# A nanobody against an Ada metal-binding domain protein

The target is an Ada DNA repair metal-binding domain-containing protein from Alphaproteobacteria.

Target sequence: MHLDDDRLYAGLLERDAVLAGAALVCVTSTGIFCRLTCPARKPKRENCRFEPSVEACVAAGFRACKRCHPEGWQAGAQIFSPLAGSGSASASNP

Starting nanobody, numbered sequentially along the chain: QVQLVESGGGLVQAGGSLRLSCAASGRTFSTYTMGWFRQAPGKEREFVAAIHRSGSSTYYADSVKGRFTISRDNAKNTVYLQMNSLKPEDTAVYYCAASRKKLYTDRGPPEIYWGQGTQVTVSS

Here is the predicted structure of the unmutated complex.
């Protein structure tokens, strides 16, 4: 995936849930990869690379953030959950 | 806060085209980043395309680059997905999604709104 990293950095700063479905951020200063919606303080632009998958982040030598747990991320996994998006979370699991 | 209604899905032959629309209710459409996601039977949902709230940045999954085009019309509160050169693997339910800027000082969960989905079936 050849995304515009400067534009994706805006999505990181804005914690944009739609763009979080498109990419993960690999933080070169710490060696950690995160979801774009991660609640941690945001790294400087120069320390960010954006990758389309967990596999790409791991292949590049980054490890999963212990705050946002991106190891289970799929394109839009957190933002694809209808249970989170409607507020009708009374239903447990199917 | 916003309701999204997809339309334009249907059955199409491989190599054909469809245009999906997602109408958004509300006066703040221009403040949303809009996206399309899809989910095929037995598969995980996947990102297809997004267009930033500024309108100047678009994003595509590699599997659809060069074939799909996302666009928005803020006057009509509508986002579009033009799908060309369709393949059987494009068969899925397509979902419209919207998110707005969340200030990084706001620690609440990310906000995202979903449409109900529209079925696209590409026959070989």
């Amino acid at each position: 995936m050849h995304l515009d990293d400067d534009r994706l950095y805006a999505g990181l700063l804005e914690r944009d849930a739609v763009l979080a479905g498109a990419a993960l951020v690999c933080v070169t200063s710490t060696g950690i990869f995160c979801r774009l919606t991660c609640p941690a303080r945001k790294p400087k632009r120069e320390n960010c690379r954006f990758e389309p998958s967990v596999e790409a982040c791991v292949a590049a030598g980054f490890r999963a953030c212990k705050r946002c747990h991106p190891e289970g991320w799929q394109a839009g996994a957190q933002i694809f959950s209808p249970l989170a998006g409607s507020g009708s979370a009374s239903a447990s699991n199917p | 806060q916003v309701q999204l209604v997809e339309s334009g899905g249907g059955l199409v032959q491989a190599g054909g085209s469809l245009r999906l629309s997602c109408a958004a209710s509300g006066r703040t459409f221009s403040t949303y980043t809009m996206g399309w996601f899809r989910q095929a039977p037995g598969k995980e949902r996947e990102f297809v395309a997004a267009i930033h709230r500024s309108g100047s940045s678009t994003y595509y999954a590699d599997s659809v680059k060069g074939r799909f085009t996302i666009s928005r019309d803020n006057a009509k509160n509508t986002v579009y997905l033009q799908m060309n050169s369709l393949k059987p693997e494009d068969t899925a339910v397509y979902y419209c999604a919207a998110s707005r800027k969340k200030l990084y000082t706001d620690r609440g969960p990310p906000e995202i709104y979903w449409g109900q989905g529209t079925q696209v079936t590409v026959s070989s």

Every structure and outcome here is a model's prediction, untested by experiment.

## The CDRs facing the target's E14 and D16

The first candidate carries R53E in CDR2, and with this edit in place, predicted binding falls. R53 forms a salt bridge with the target's E14, whereas E53 finds no lasting partner. The nanobody shifts, its K65 pairing with target D4 and its F47 leaving target G21. Replacing an attraction with two neighboring negative charges is the likely cost. The starting design remains the parent, the best design so far and the base for each new edit.

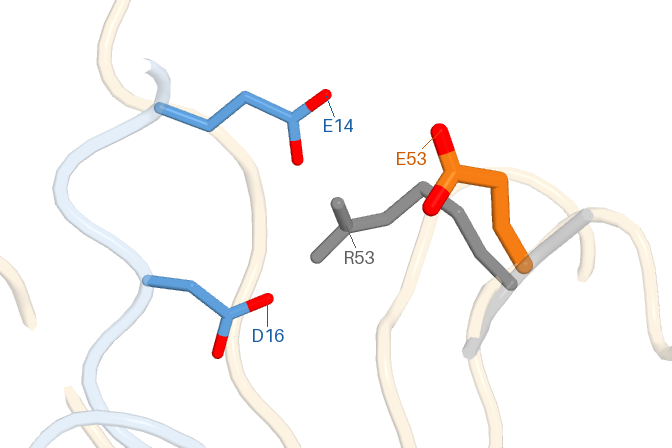
R53E near target E14 and D16, with the old side chain gray, the new one orange and target residues blue. Throughout, dashed lines are the polar contacts of just the one model drawn; the description keeps to bonds found in a majority of the models.

The next candidate combines T33I in CDR1 with Y104D in CDR3. By the model's reckoning, it is a far weaker binder than the parent. T33 hydrogen-bonds to the target's D16 and rests against D16, V18 and L19, while Y104 only grazes target L13 and R15. The model cannot place this variant reliably, and the pair alone does not reveal which edit is responsible.

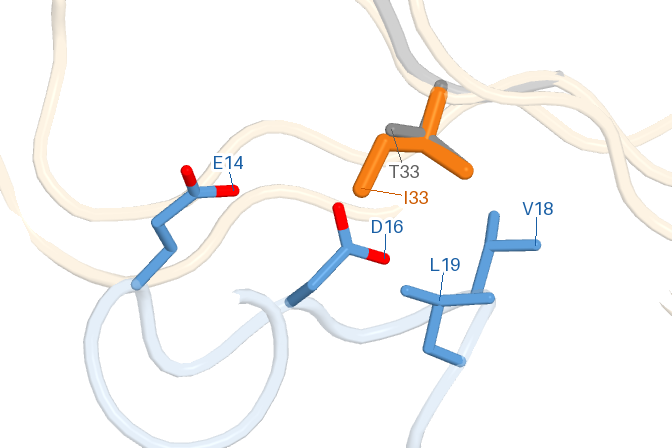
T33I overlaid on the parent's pose, with target E14, D16, V18 and L19.

Per the model, Y59V in CDR2 together with K101E in CDR3 probably lowers affinity sharply. Y59 hydrogen-bonds to the backbone of target R7 and covers R7, L8 and L19, and K101 lies against target E14. No dependable binding mode emerges. Valine lacks tyrosine's reach and hydroxyl, and glutamate brings a negative charge toward E14, so either edit could be at fault.

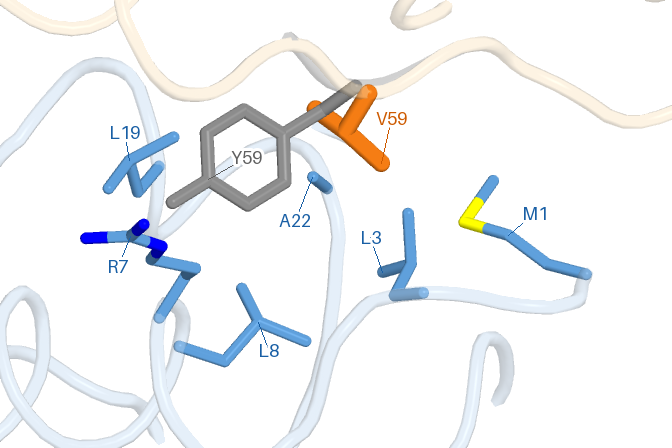
Y59V overlaid on the parent's pose, with target M1, L3, R7, L8, L19 and A22.

G108D and E111K, when placed in the parent's CDR3, leave predicted binding about where it was. The backbone hydrogen bond from G108 to target R15 disappears, and D108 makes no consistent contact. Position 111 just brushes target A17 with either charge. As the nanobody shifts, its D106 also loses a backbone bond to R15 and its F37 leaves target V18. These contacts seem dispensable, though the edits could offset each other. Neither is kept.

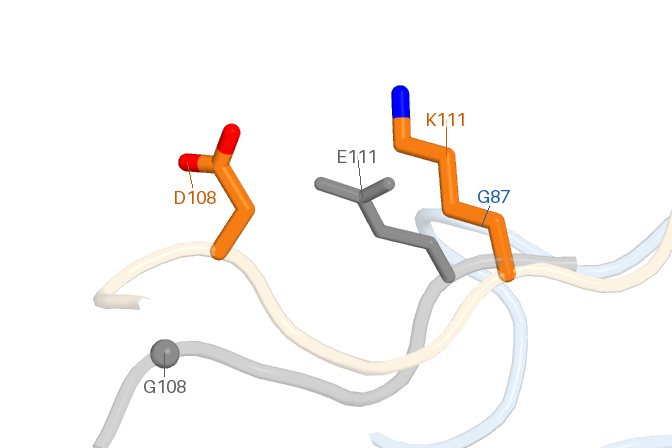
G108D and E111K, with target G87.

## Position 33 in CDR1

Taken alone, the T33I variant may well bind far less tightly than the parent, so this edit needs no help from Y104D to cause a predicted collapse. Again the model finds no convincing placement. Like threonine, isoleucine branches close to the backbone, but it is larger and has no hydroxyl. It would probably crowd the target's D16 without offering a hydrogen bond.

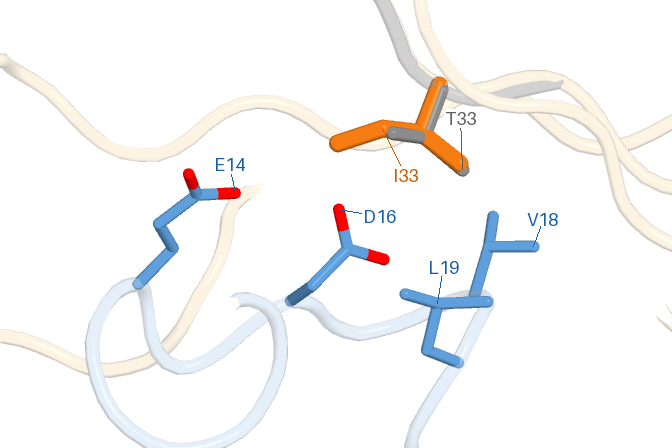
T33I alone, overlaid on the parent's pose, with target E14, D16, V18 and L19.

With T33N in place, predicted binding rises. N33 keeps the hydrogen bond to target D16 and the contact with L19, though it no longer touches V18. Elsewhere, the nanobody's S57 gains a hydrogen bond to target D4, while its F37, S99 and K102 lose contacts with target V18, A17 and E14, respectively. Asparagine's amide may suit the aspartate better than a hydroxyl does, but the contacts do not fully explain the gain. This candidate becomes the parent.

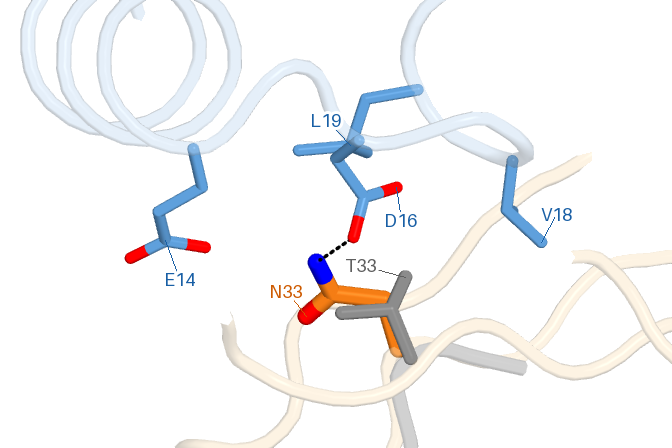
T33N, with target E14, D16, V18 and L19.

By the model's reckoning, a candidate with N33W and the CDR3 edit P110W is a much weaker binder than the new parent. N33 serves the target's D16, and P110 now nestles against target R15, T37 and F80. With tryptophan at both places, the complex cannot be modelled with confidence. Crowding is plausible at either site, and P110W has no separate test.

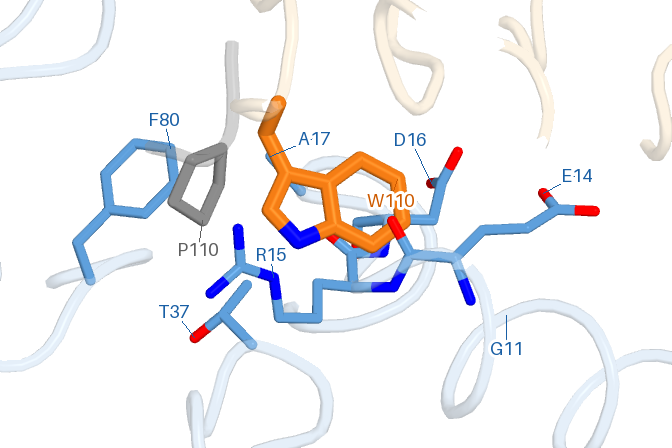
P110W overlaid on the parent's pose, with target G11, E14, R15, D16, A17, T37 and F80.

## CDR2 against the helix around the target's R7

Per the model, H52W in CDR2 with E111L in CDR3 probably boosts affinity. In the parent, H52 touches only target R7, whereas W52 spreads across R7, A10 and L19. L111, like the glutamate before it, only skims target A17. The nanobody's S99 regains contact with A17, and its S54 loses a hydrogen bond to R7.

An indole ring can cover nonpolar side chains and lie along an arginine, which makes W52 an appealing explanation, but neither edit is tested alone. Both are carried forward with N33 as the new parent.

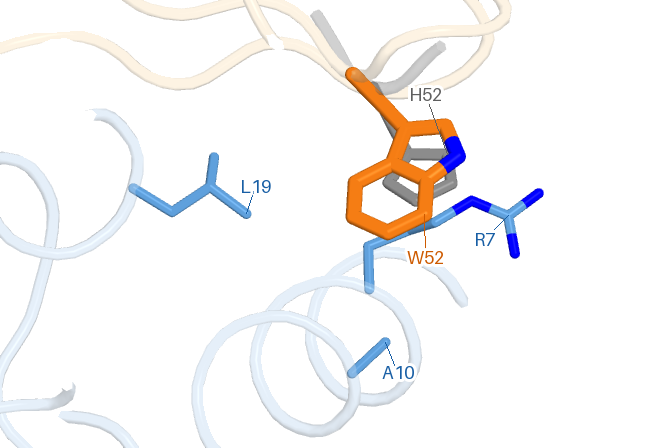
H52W, with target R7, A10 and L19.

## CDR1 beside the target's D16 and L19

N33W, when placed in this parent, shifts predicted binding very unfavorably, even without P110W. N33 bonds to target D16 and touches L19, but the tryptophan variant yields no trustworthy complex. The ring that fits at position 52 appears too bulky here.

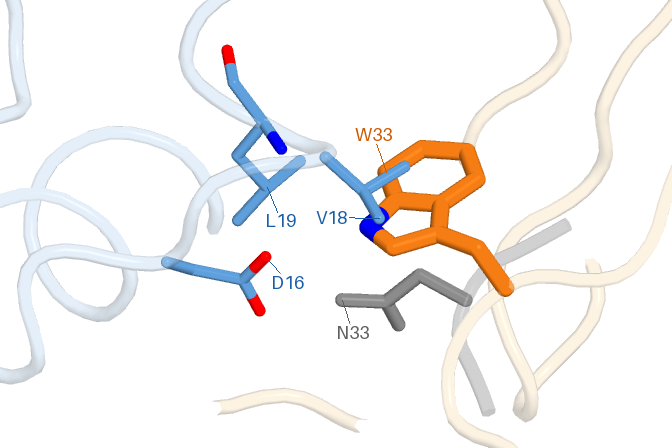
N33W, with target D16, V18 and L19.

Taken alone, the N33E variant may well bind far less tightly than the parent. Its placement is too uncertain to read contacts from. Glutamate is polar, but when charged it cannot donate a hydrogen bond and would be expected to repel the target's D16.

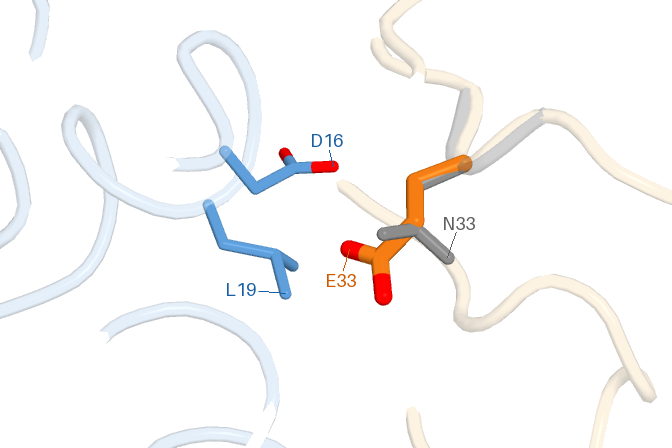
N33E overlaid on the parent's pose, with target D16 and L19.

With N33I in place, predicted binding falls steeply, and the model settles on no clear arrangement. This echoes T33I in a different parent. Nonpolar contact with the target's L19 apparently cannot make up for leaving D16 without this partner.

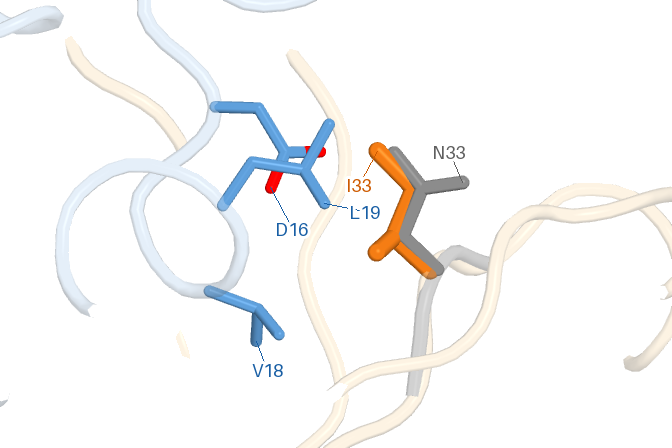
N33I overlaid on the parent's pose, with target D16, V18 and L19.

By the model's reckoning, the N33M variant is also a far weaker binder than the parent, with no reliable position on the target. Methionine is unbranched and flexible, so isoleucine's shape is unlikely to be the whole problem. Both lack a side-chain donor for target D16.

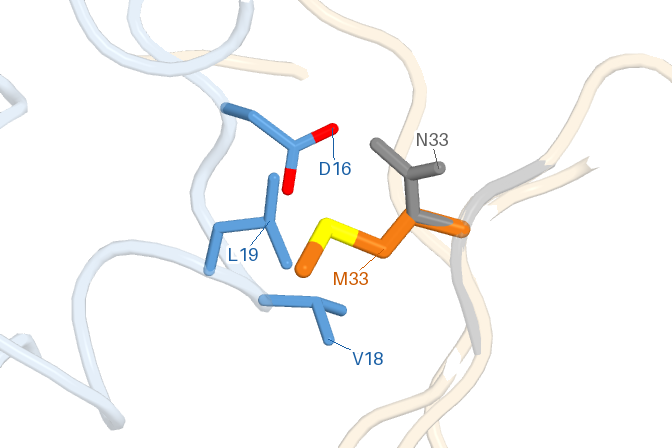
N33M overlaid on the parent's pose, with target D16, V18 and L19.

Per the model, N33Y probably lowers affinity greatly, again leaving the binding mode unresolved. Tyrosine does have a donor, but at the far end of a large ring, where it would likely overshoot the target's D16. The position seems to need small size as well as a donor, and N33 stays.

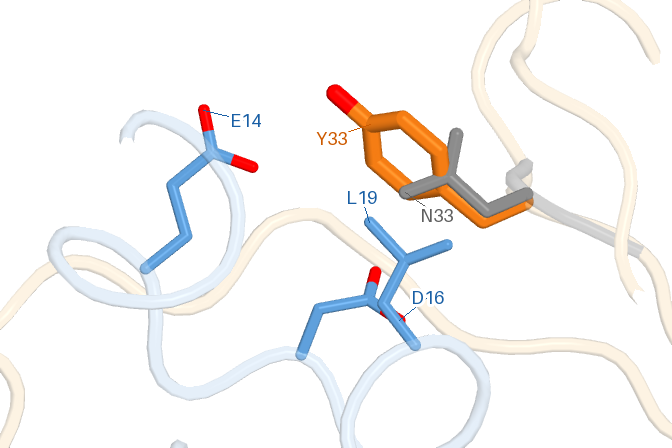
N33Y overlaid on the parent's pose, with target E14, D16 and L19.

## CDR3 and CDR2 along the target's A17 to A22

S99R and P109F, when placed in the parent's CDR3, shift predicted binding strongly for the worse. S99 hydrogen-bonds to target D16 and to the backbone of V18 while fitting against A17 and V18. P109 hardly reaches target A84. The variant has no credible modelled fit. Arginine may be too long for serine's niche despite the nearby acid, but losing the proline could also reshape the loop.

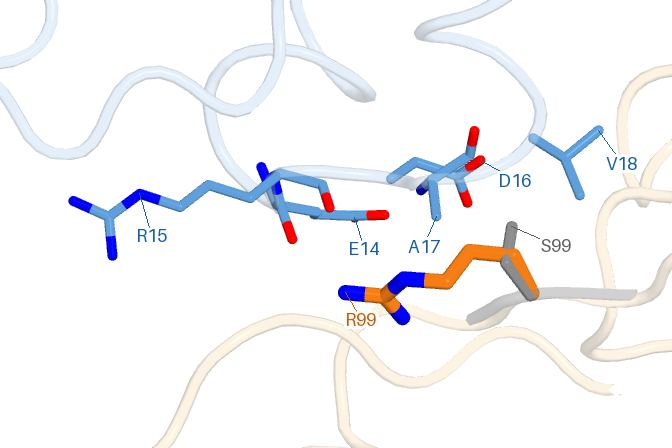
S99R overlaid on the parent's pose, with target E14, R15, D16, A17 and V18.

Taken alone, the Y59R variant may well bind much less tightly than the parent. In this parent, Y59 of CDR2 hydrogen-bonds to the backbone of target D4 and contacts D4, L8, L19 and A22. R59 keeps only A22, bonding to its backbone, and the nanobody's N33 loses touch with target L19. This largely nonpolar patch appears to prefer a broad aromatic ring, which would also fit the earlier result with valine.

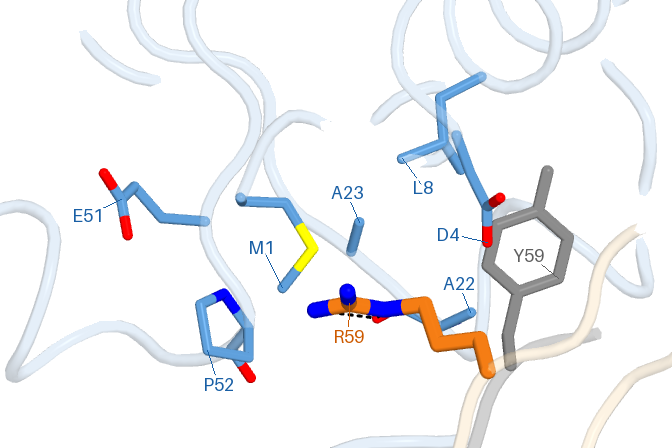
Y59R, with target M1, D4, L8, A22, A23, E51 and P52.

With I112E in place in CDR3, predicted binding drops heavily. I112 sits against the target's A17 and V18, and the model cannot confidently position the glutamate variant. Burying a charge against these nonpolar residues would likely mean shedding water with no partner in return.

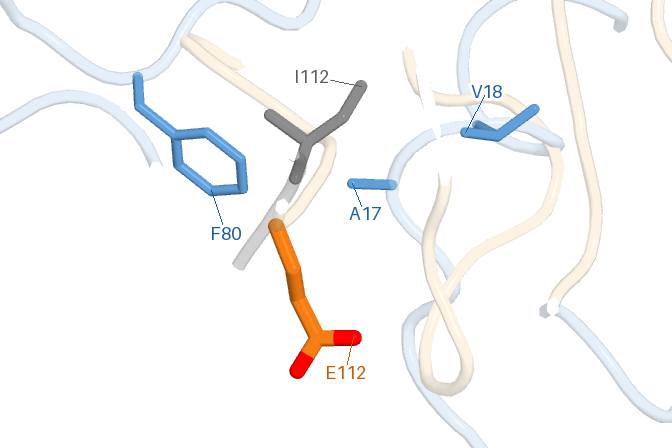
I112E overlaid on the parent's pose, with target A17, V18 and F80.

## The whole interface

The best design overall carries T33N, H52W and E111L. It is predicted to bind far better than the starting nanobody, and its modelled interface is moderately confident.

Final sequence: QVQLVESGGGLVQAGGSLRLSCAASGRTFSTYNMGWFRQAPGKEREFVAAIWRSGSSTYYADSVKGRFTISRDNAKNTVYLQMNSLKPEDTAVYYCAASRKKLYTDRGPPLIYWGQGTQVTVSS

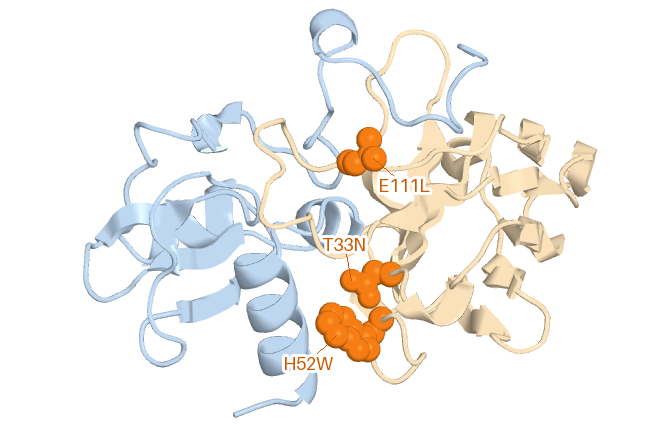
The final complex, with the target pale blue, the nanobody pale orange and the side chains that differ from the start as orange spheres.

The predictions favor a small, neutral hydrogen-bond donor at nanobody position 33 facing target D16, with asparagine ahead of threonine. They also favor R53 opposite target E14, Y59 over target L8, L19 and A22, and a nonpolar residue such as I112 against target A17 and V18. W52 across target R7, A10 and L19, and S99 beside target D16, look well suited too, though their evidence comes from paired edits. Nanobody positions 108 and 111 appear more tolerant.

The predictions argue against bulky, nonpolar or acidic side chains at position 33, an acid at 53, and charged replacements at 59 or 112. This target seems to want compact donors at its D16, a positive charge at its E14, and aromatic or aliphatic cover on the surrounding nonpolar surface.